# Mutating a minibinder against arylamine N-acetyltransferase

The target, a eukaryotic arylamine N-acetyltransferase: MTTVNLAKYFGRVGLRDLQPPYTADRDTLKRVMEAQSKSIAFENIDVVQKKSISMDLEDVQKKLVEDVRGGYCFEQNTLLKAVLEEMGYSVEPSLCRVRWGKQDDSAGPNTTFTHLVLKVFTKDGIFLADVGFAGTNSIEPVRMDIGGENQELPEGRFRIVPSKHKGFFVLELLVKGEWRPLYEWRDEKAPLVDQECCNWFSCTNPKGRFTSQFFVCKIIGEERHHILNDQYVIRKGFGANSQVTTDTISDKARLETLVSDVFGIKLEDTSGIDRFLS

The starting 65-residue binder: DDDDDDDDGSSRSRRARRMMKLLRRLAKKLKERRENGDDDGDDEKLVEEIEFLFMYLMKYEDEFE

In silico complex, binder last:
Amino acid sequence: MTTVNLAKYFGRVGLRDLQPPYTADRDTLKRVMEAQSKSIAFENIDVVQKKSISMDLEDVQKKLVEDVRGGYCFEQNTLLKAVLEEMGYSVEPSLCRVRWGKQDDSAGPNTTFTHLVLKVFTKDGIFLADVGFAGTNSIEPVRMDIGGENQELPEGRFRIVPSKHKGFFVLELLVKGEWRPLYEWRDEKAPLVDQECCNWFSCTNPKGRFTSQFFVCKIIGEERHHILNDQYVIRKGFGANSQVTTDTISDKARLETLVSDVFGIKLEDTSGIDRFLS
Amino acid sequence: DDDDDDDDGSSRSRRARRMMKLLRRLAKKLKERRENGDDDGDDEKLVEEIEFLFMYLMKYEDEFE
Repeated sequence: MTTVNLAKYFGRVGLRDLQPPYTADRDTLKRVMEAQSKSIAFENIDVVQKKSISMDLEDVQKKLVEDVRGGYCFEQNTLLKAVLEEMGYSVEPSLCRVRWGKQDDSAGPNTTFTHLVLKVFTKDGIFLADVGFAGTNSIEPVRMDIGGENQELPEGRFRIVPSKHKGFFVLELLVKGEWRPLYEWRDEKAPLVDQECCNWFSCTNPKGRFTSQFFVCKIIGEERHHILNDQYVIRKGFGANSQVTTDTISDKARLETLVSDVFGIKLEDTSGIDRFLS
Repeated sequence: DDDDDDDDGSSRSRRARRMMKLLRRLAKKLKERRENGDDDGDDEKLVEEIEFLFMYLMKYEDEFE
């Protein structure tokens, strides 16, 4: 059985002070999630370069840990699951329909499963863990076992409630007095074969966002750094106190410098990464 | 750059291109306002729209809305 190398992982994410025996509690889960989000960039560069995305753990840890690359949701949360299991957590993967920007889907779901999240059983309760949803979501554990109560997290006010789609739960963020859905899932363990199918769809669909956009995301200090095509956006804070700066990337050398020096992505082959620059 | 409304036969592609153009325009507007020392309340709404467009464009093959 392939297992993750915790020593290499902790070195990669800056957690070498974390020593066995590990406590499978909420605070340790929070530390690991934050460390991964701040150290391993979200990126779709292999997809942009028409390369396959593997969910095999040996390939994932080689890419994200040893080769100093990032990855997208299926890679990020596959790595996190393996790390948490090696530390003694019980973890169940779930496939999600992403719902951001959709308030009314009364005729039924209008997106498919393109995101992977983790249900983590800890000494302190049951938590949703996700280090693979670049954007305004929480990078801290979100409690799943409190009946839909509001949760005040650094990134904003969240809740997990039954979705209007039968059998689903939805993660919602409060934005200007309205609950906006981020994604929804069935509360069931997703078989690996289904995860692999959804990963294949996400990285090969020629009309999909992952195949038709360049994007990277990383948390640096208290800032969220994002590149989408030729737009480099930095956000600090949330809600009314959010500060945003923007820059337009106009040449490949600038993009290469950002990828390497800001996002910490060790990319040996830069062919084609500039095809979304204007 | 408003004349890049290319139709490849997909409403998602046309919508994504329009939203990317809008994102570029709003980002340019925000940068110009800050360089000019503009400090009225419109920056908050502009920031919100930029964040929404950025998130939408990063995440979705959404053919509706």

The binder's first helix lies against target residues L228, D230, Q231 and V244 to D247. Its second runs from K176 and V244, across a strand surface formed by H226, L228 and V233, to loops around W100, F133 and R209. An acidic tail follows.

All structures and outcomes here are computed, not measured. Each trial mutates the running best and is compared with it.

## Trial 1: L57->W and F64->E

Predicted affinity after L57->W and F64->E is reduced. The binder's L57, in helix 2, rests on target L228 and hydrogen-bonds to Q213 through its backbone, while F64 in the tail only grazes target N110. Tryptophan may be too bulky, but the variant has no reliable pose and either mutation could be responsible.

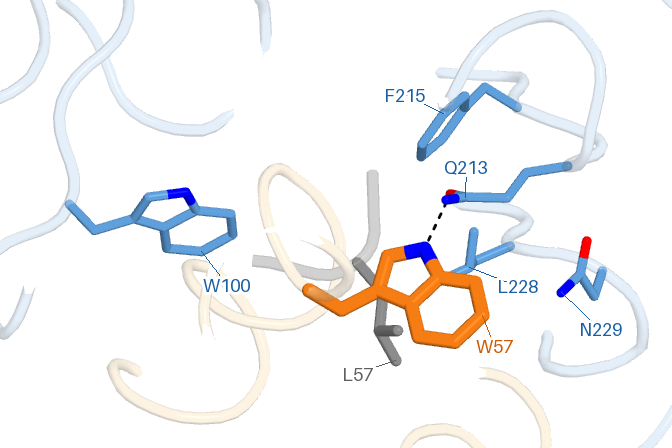
L57->W near target Q213, F215 and L228, with the old side chain gray, the new one orange and target residues blue. Throughout, dashed lines are the polar contacts of just the one model drawn; a bond that most other predictions lack is treated as absent in the text.

## Trial 2: R24->L

Modelled binding, given R24->L, drops. In helix 1, the binder's R24 forms a salt bridge with target D230 and leans on Q231. The variant cannot be placed with confidence, but leucine has no charge to offer the aspartate, which plausibly explains the loss.

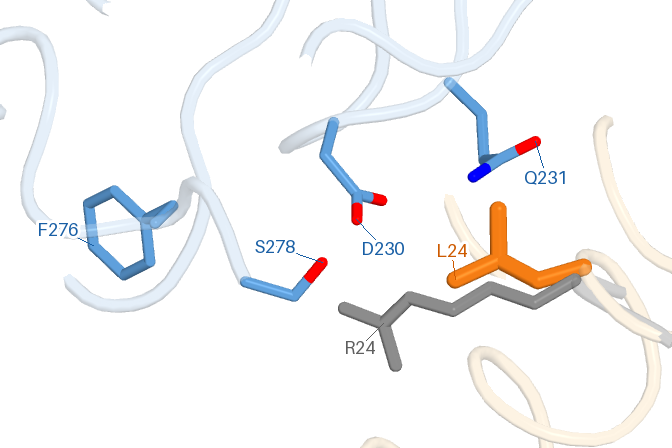
R24->L near target D230 and Q231, with the variant laid onto the earlier pose.

## Trial 3: E44->K and F52->D

The pair E44->K and F52->D is predicted to be looser than the running best. The binder's E44 brushes target A240, and F52 sits against target G101. One mutation reverses a charge and the other trades a ring for an acid. With no dependable pose, their effects cannot be separated.

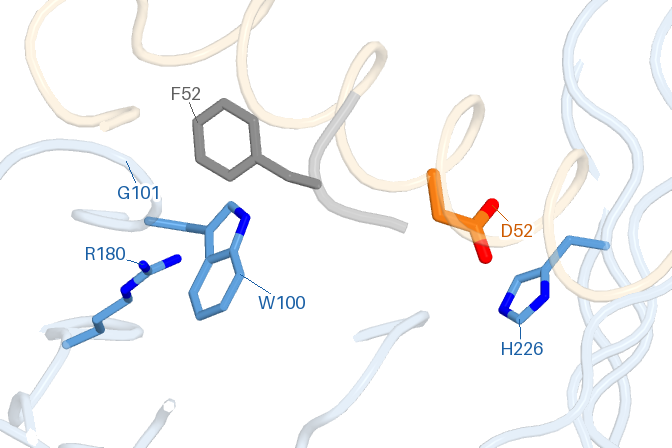
F52->D near target W100, G101 and R180, with the variant laid onto the earlier pose.

## Trial 4: R24->L and E51->L

The computed affinity of the R24->L, E51->L variant decreases, and its placement is uncertain. The binder's E51, in helix 2, lies against target R235 and V244 and hydrogen-bonds to S242, a bond leucine's side chain cannot make. Since R24->L is already unfavorable alone, the cost of changing E51 remains unknown.

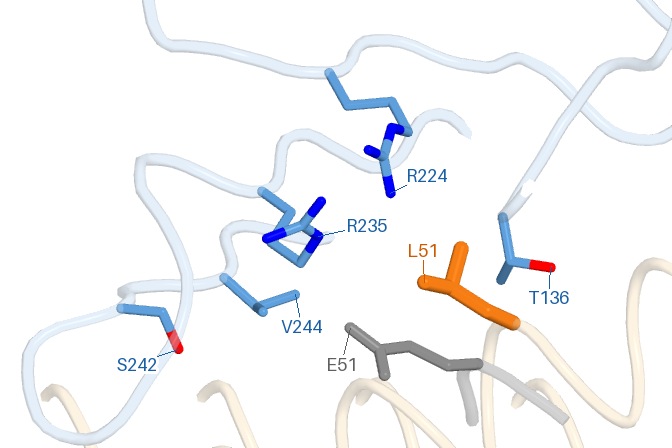
E51->L near target R235, S242 and V244.

## Trial 5: R12->M

With R12->M, the binder is expected to hold the target about as before. In the loop preceding helix 1, arginine skims target K207, while methionine skims S212, Q213 and N229. The binder's E61 gains a hydrogen bond to target T114, without clear benefit. The mutation is not kept.

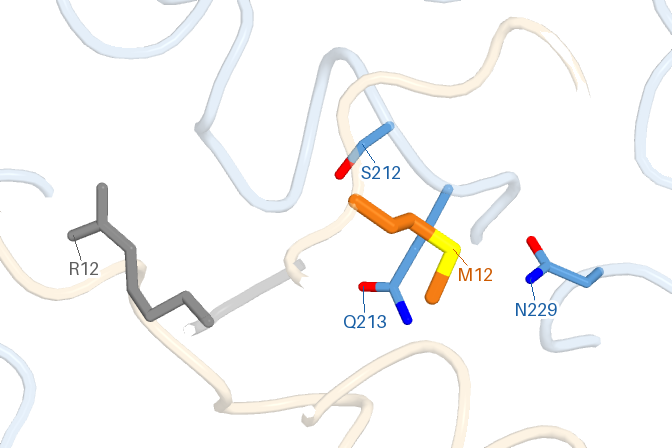
R12->M near target S212, Q213 and N229, with the old binder laid onto the new pose.

## Trial 6: E63->D

Predicted affinity after E63->D is essentially unchanged. This tail glutamate has no lasting contact with the target, so shortening it may matter little, although the variant's pose is too uncertain to check. The starting design remains the running best.

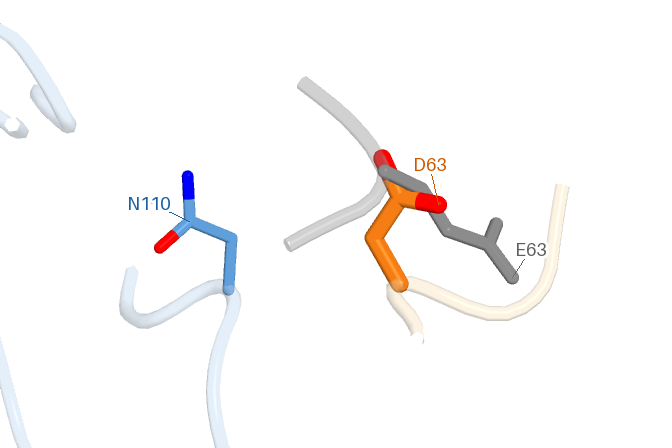
E63->D near target N110, with the variant laid onto the earlier pose.

## Trial 7: L23->I and L57->M

Given L23->I and L57->M, modelled binding falls. The binder's L23 touches target Q231, and L57 touches L228. Both replacements stay hydrophobic, but isoleucine branches closer to the helix backbone and methionine is longer and more flexible. No trustworthy pose emerges to show which matters.

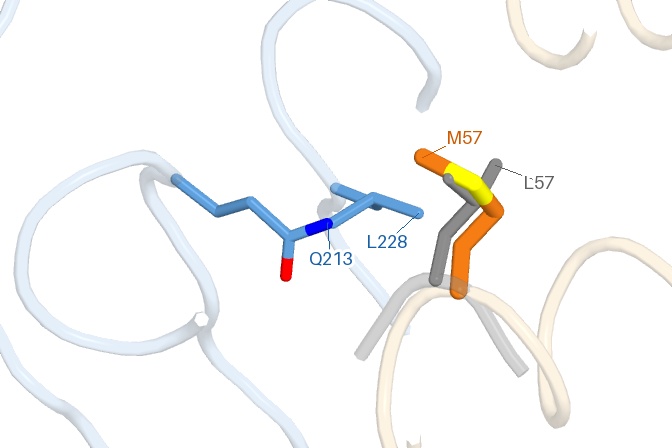
L57->M near target Q213 and L228.

## Trial 8: R24->I

R24->I probably makes the predicted complex looser than the running best. Again the pose is unresolved. Like leucine, isoleucine cannot replace the salt bridge to target D230, suggesting that hydrophobic bulk is a poor substitute for charge here.

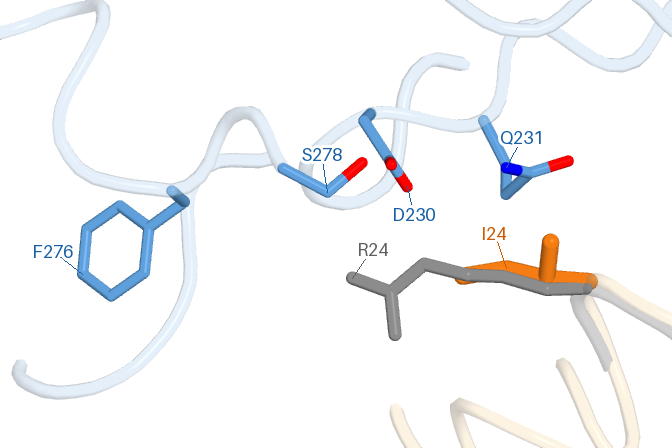
R24->I near target D230 and Q231, with the variant laid onto the earlier pose.

## Trial 9: F54->W

The F54->W variant's predicted affinity decreases. The binder's F54, in helix 2, presses against target H226, I227, L228 and V233. Tryptophan's larger ring system may not fit this surface, though that is an inference, since the variant finds no convincing pose.

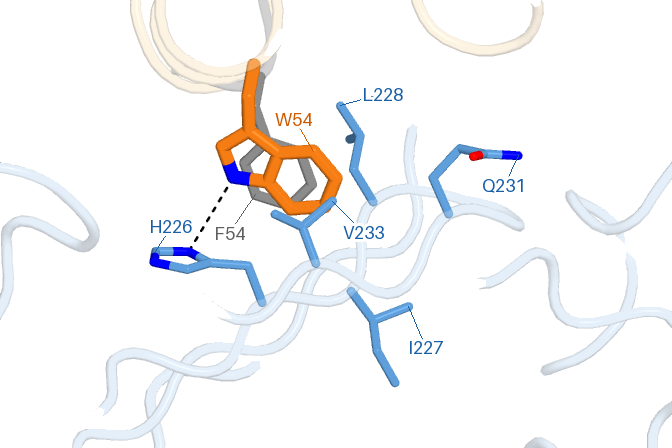
F54->W near target H226, I227, L228 and V233.

## Trial 10: F54->L

With F54->L, the binder is predicted to grip the target far more tightly. Leucine keeps the contacts with target H226, L228 and V233 and gives up I227. Elsewhere, the binder's I50 reaches target T246, and E61 meets V98 and hydrogen-bonds to T114, while E51 stops packing against R235.

Taken with the tryptophan result, this suggests that a smaller hydrophobic side chain lets the helix seat better. F54->L becomes the running best.

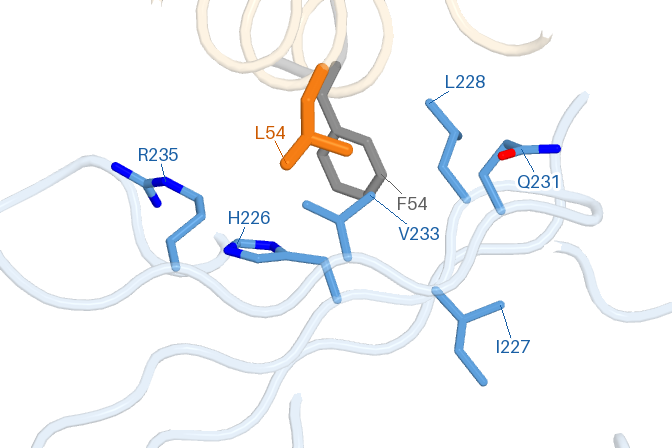
F54->L near target H226, L228 and V233.

## Trial 11: K59->H

Computed affinity after K59->H is improved. In the running best, K59 at the end of helix 2 lies against target W100, F133 and T136, hydrogen-bonding to T136 and the F133 backbone. Histidine keeps the aromatic neighbors and the bond to T136, but loses the backbone bond. The binder's Y60 settles against target R209, while M58 loses its packing on L228 and E61 its packing on R209.

A compact, mostly neutral ring may suit these aromatic surroundings better than a charged lysine. K59->H is carried forward.

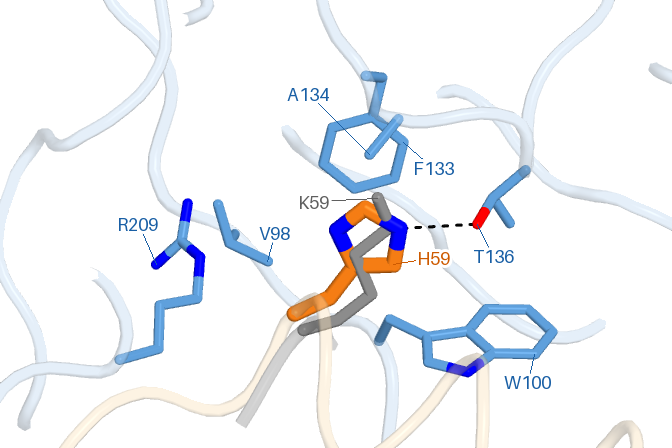
K59->H near target W100, F133 and T136.

## Trial 12: R24->H

Predicted binding, given R24->H, weakens. Histidine hydrogen-bonds to target D230 and Q231, but loses arginine's salt bridge and its packing against both. As with leucine and isoleucine, the likely shortfall is a long, positively charged side chain.

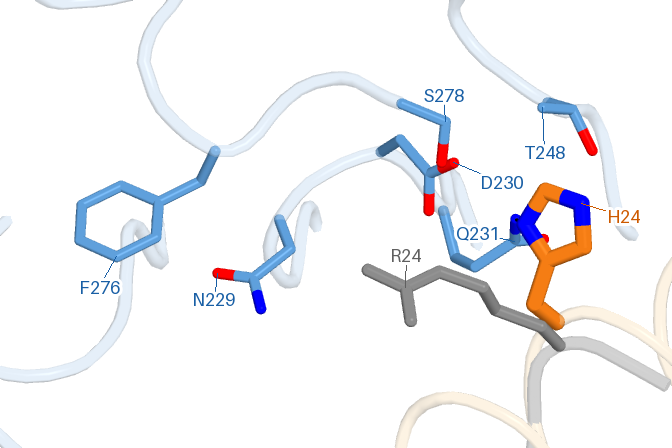
R24->H near target D230 and Q231.

## Trial 13: E63->D

On this newer background, E63->D is probably indistinguishable from the running best in predicted affinity. The binder's E63 now packs against and hydrogen-bonds to target N110. Aspartate keeps that bond and adds a salt bridge to K102, but loses the packing. The binder's E61 regains packing on target R209, while K31, Y60 and F64 lose theirs on D247, R209 and T111, respectively. The changes appear to cancel, and E63 stays.

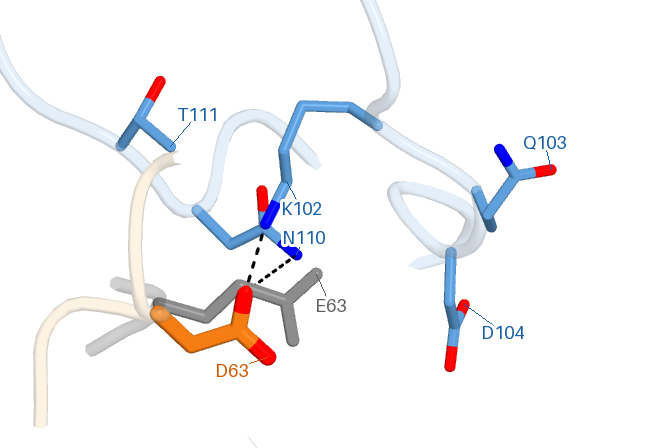
E63->D near target K102 and N110.

## Trial 14: L57->F

The L57->F variant's modelled affinity decreases. Phenylalanine retains the backbone bond to target Q213 and the contact with L228, and also packs against Q213. The binder's M55 and H59 gain contacts with target G135 and A134, but K31, Y56 and Y60 lose packing on D247, G101 and R209. The ring may shift the binder at a cost elsewhere, so leucine stays.

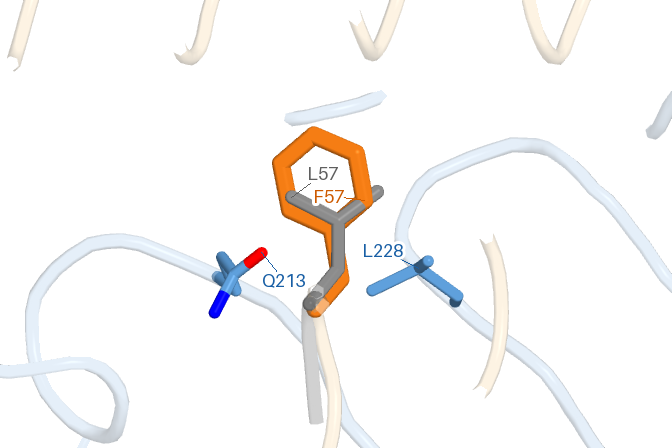
L57->F near target Q213 and L228.

## Trial 15: R12->M and F52->Y

With R12->M and F52->Y, the binder is expected to bind more tightly. R12 only grazes target K102, whereas methionine packs against Q213. F52 now just brushes target R180, and tyrosine lightly touches W100, G101 and Q103 as well. The tail's F64 loses contact with target T111.

These modest changes do not clearly explain the gain. R12->M alone made little difference, but on an earlier background, so neither mutation can take the credit. Both are carried forward.

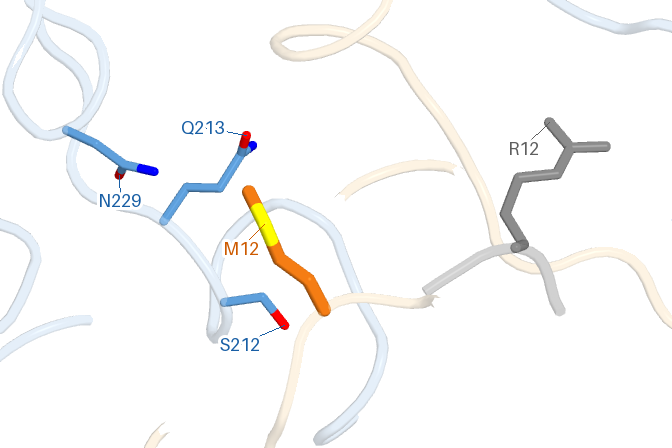
R12->M near target S212, Q213 and N229, with the old binder laid onto the new pose.

## Trial 16: M55->E

Predicted affinity after M55->E is about the same. The binder's M55 lies against target W100 and T136. Glutamate keeps both contacts, touches G135, hydrogen-bonds to T136's side chain and backbone, and forms a salt bridge with R235. The binder's L54, M58 and Y60 also gain contacts. The cost of stripping water from a charged group may offset all this, and the mutation is not kept.

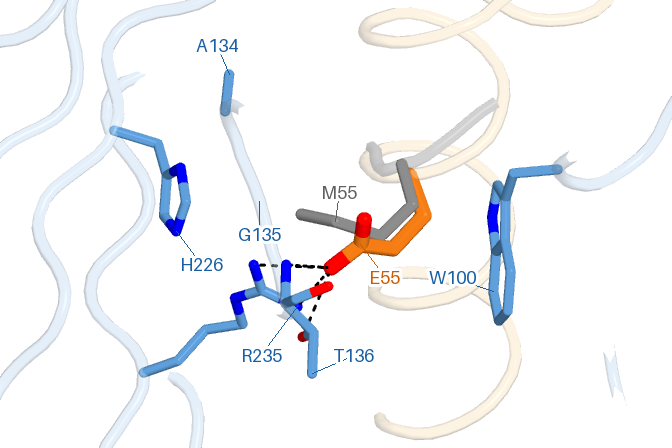
M55->E near target W100, T136 and R235.

## What this target wants from a binder

The best design carries R12->M, F52->Y, F54->L and K59->H. It has a confidently modelled interface and is predicted to bind far better than the start.

Its sequence: DDDDDDDDGSSMSRRARRMMKLLRRLAKKLKERRENGDDDGDDEKLVEEIEYLLMYLMHYEDEFE

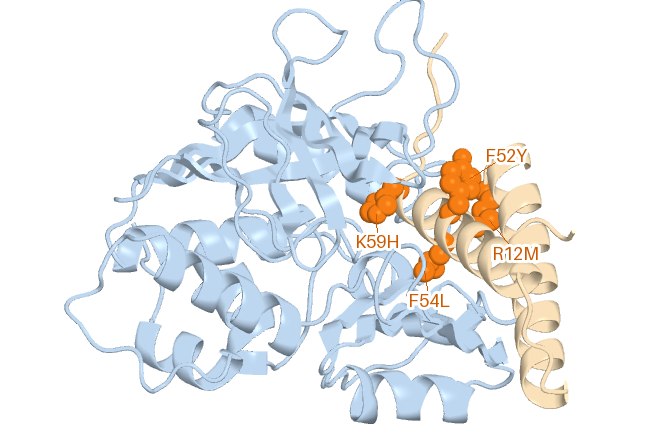
The whole final complex, with the target pale blue, the binder pale orange and side chains that differ from the start as orange spheres.

The predictions favor moderately sized hydrophobic residues on helix 2: leucine at binder position 54, against target H226, L228 and V233, and leucine at 57, beside L228. They favor histidine over lysine at 59, between target W100 and F133 and bonded to T136, and arginine at 24, paired with target D230. Methionine at 12 and tyrosine at 52 are favored as a pair.

The binder's K31, E48 and E51 form modelled salt bridges with target D247, K176 and R235, though none was tested alone. Position 55 accepts methionine or glutamate, and 63 accepts either acid.

The predictions argue against aromatic rings at 54 and 57, and against giving up the charge at 24. They also caution against judging by added contacts: a smaller side chain at 54 brings the largest computed gain, while extra polar bonds at 55 bring no clear one.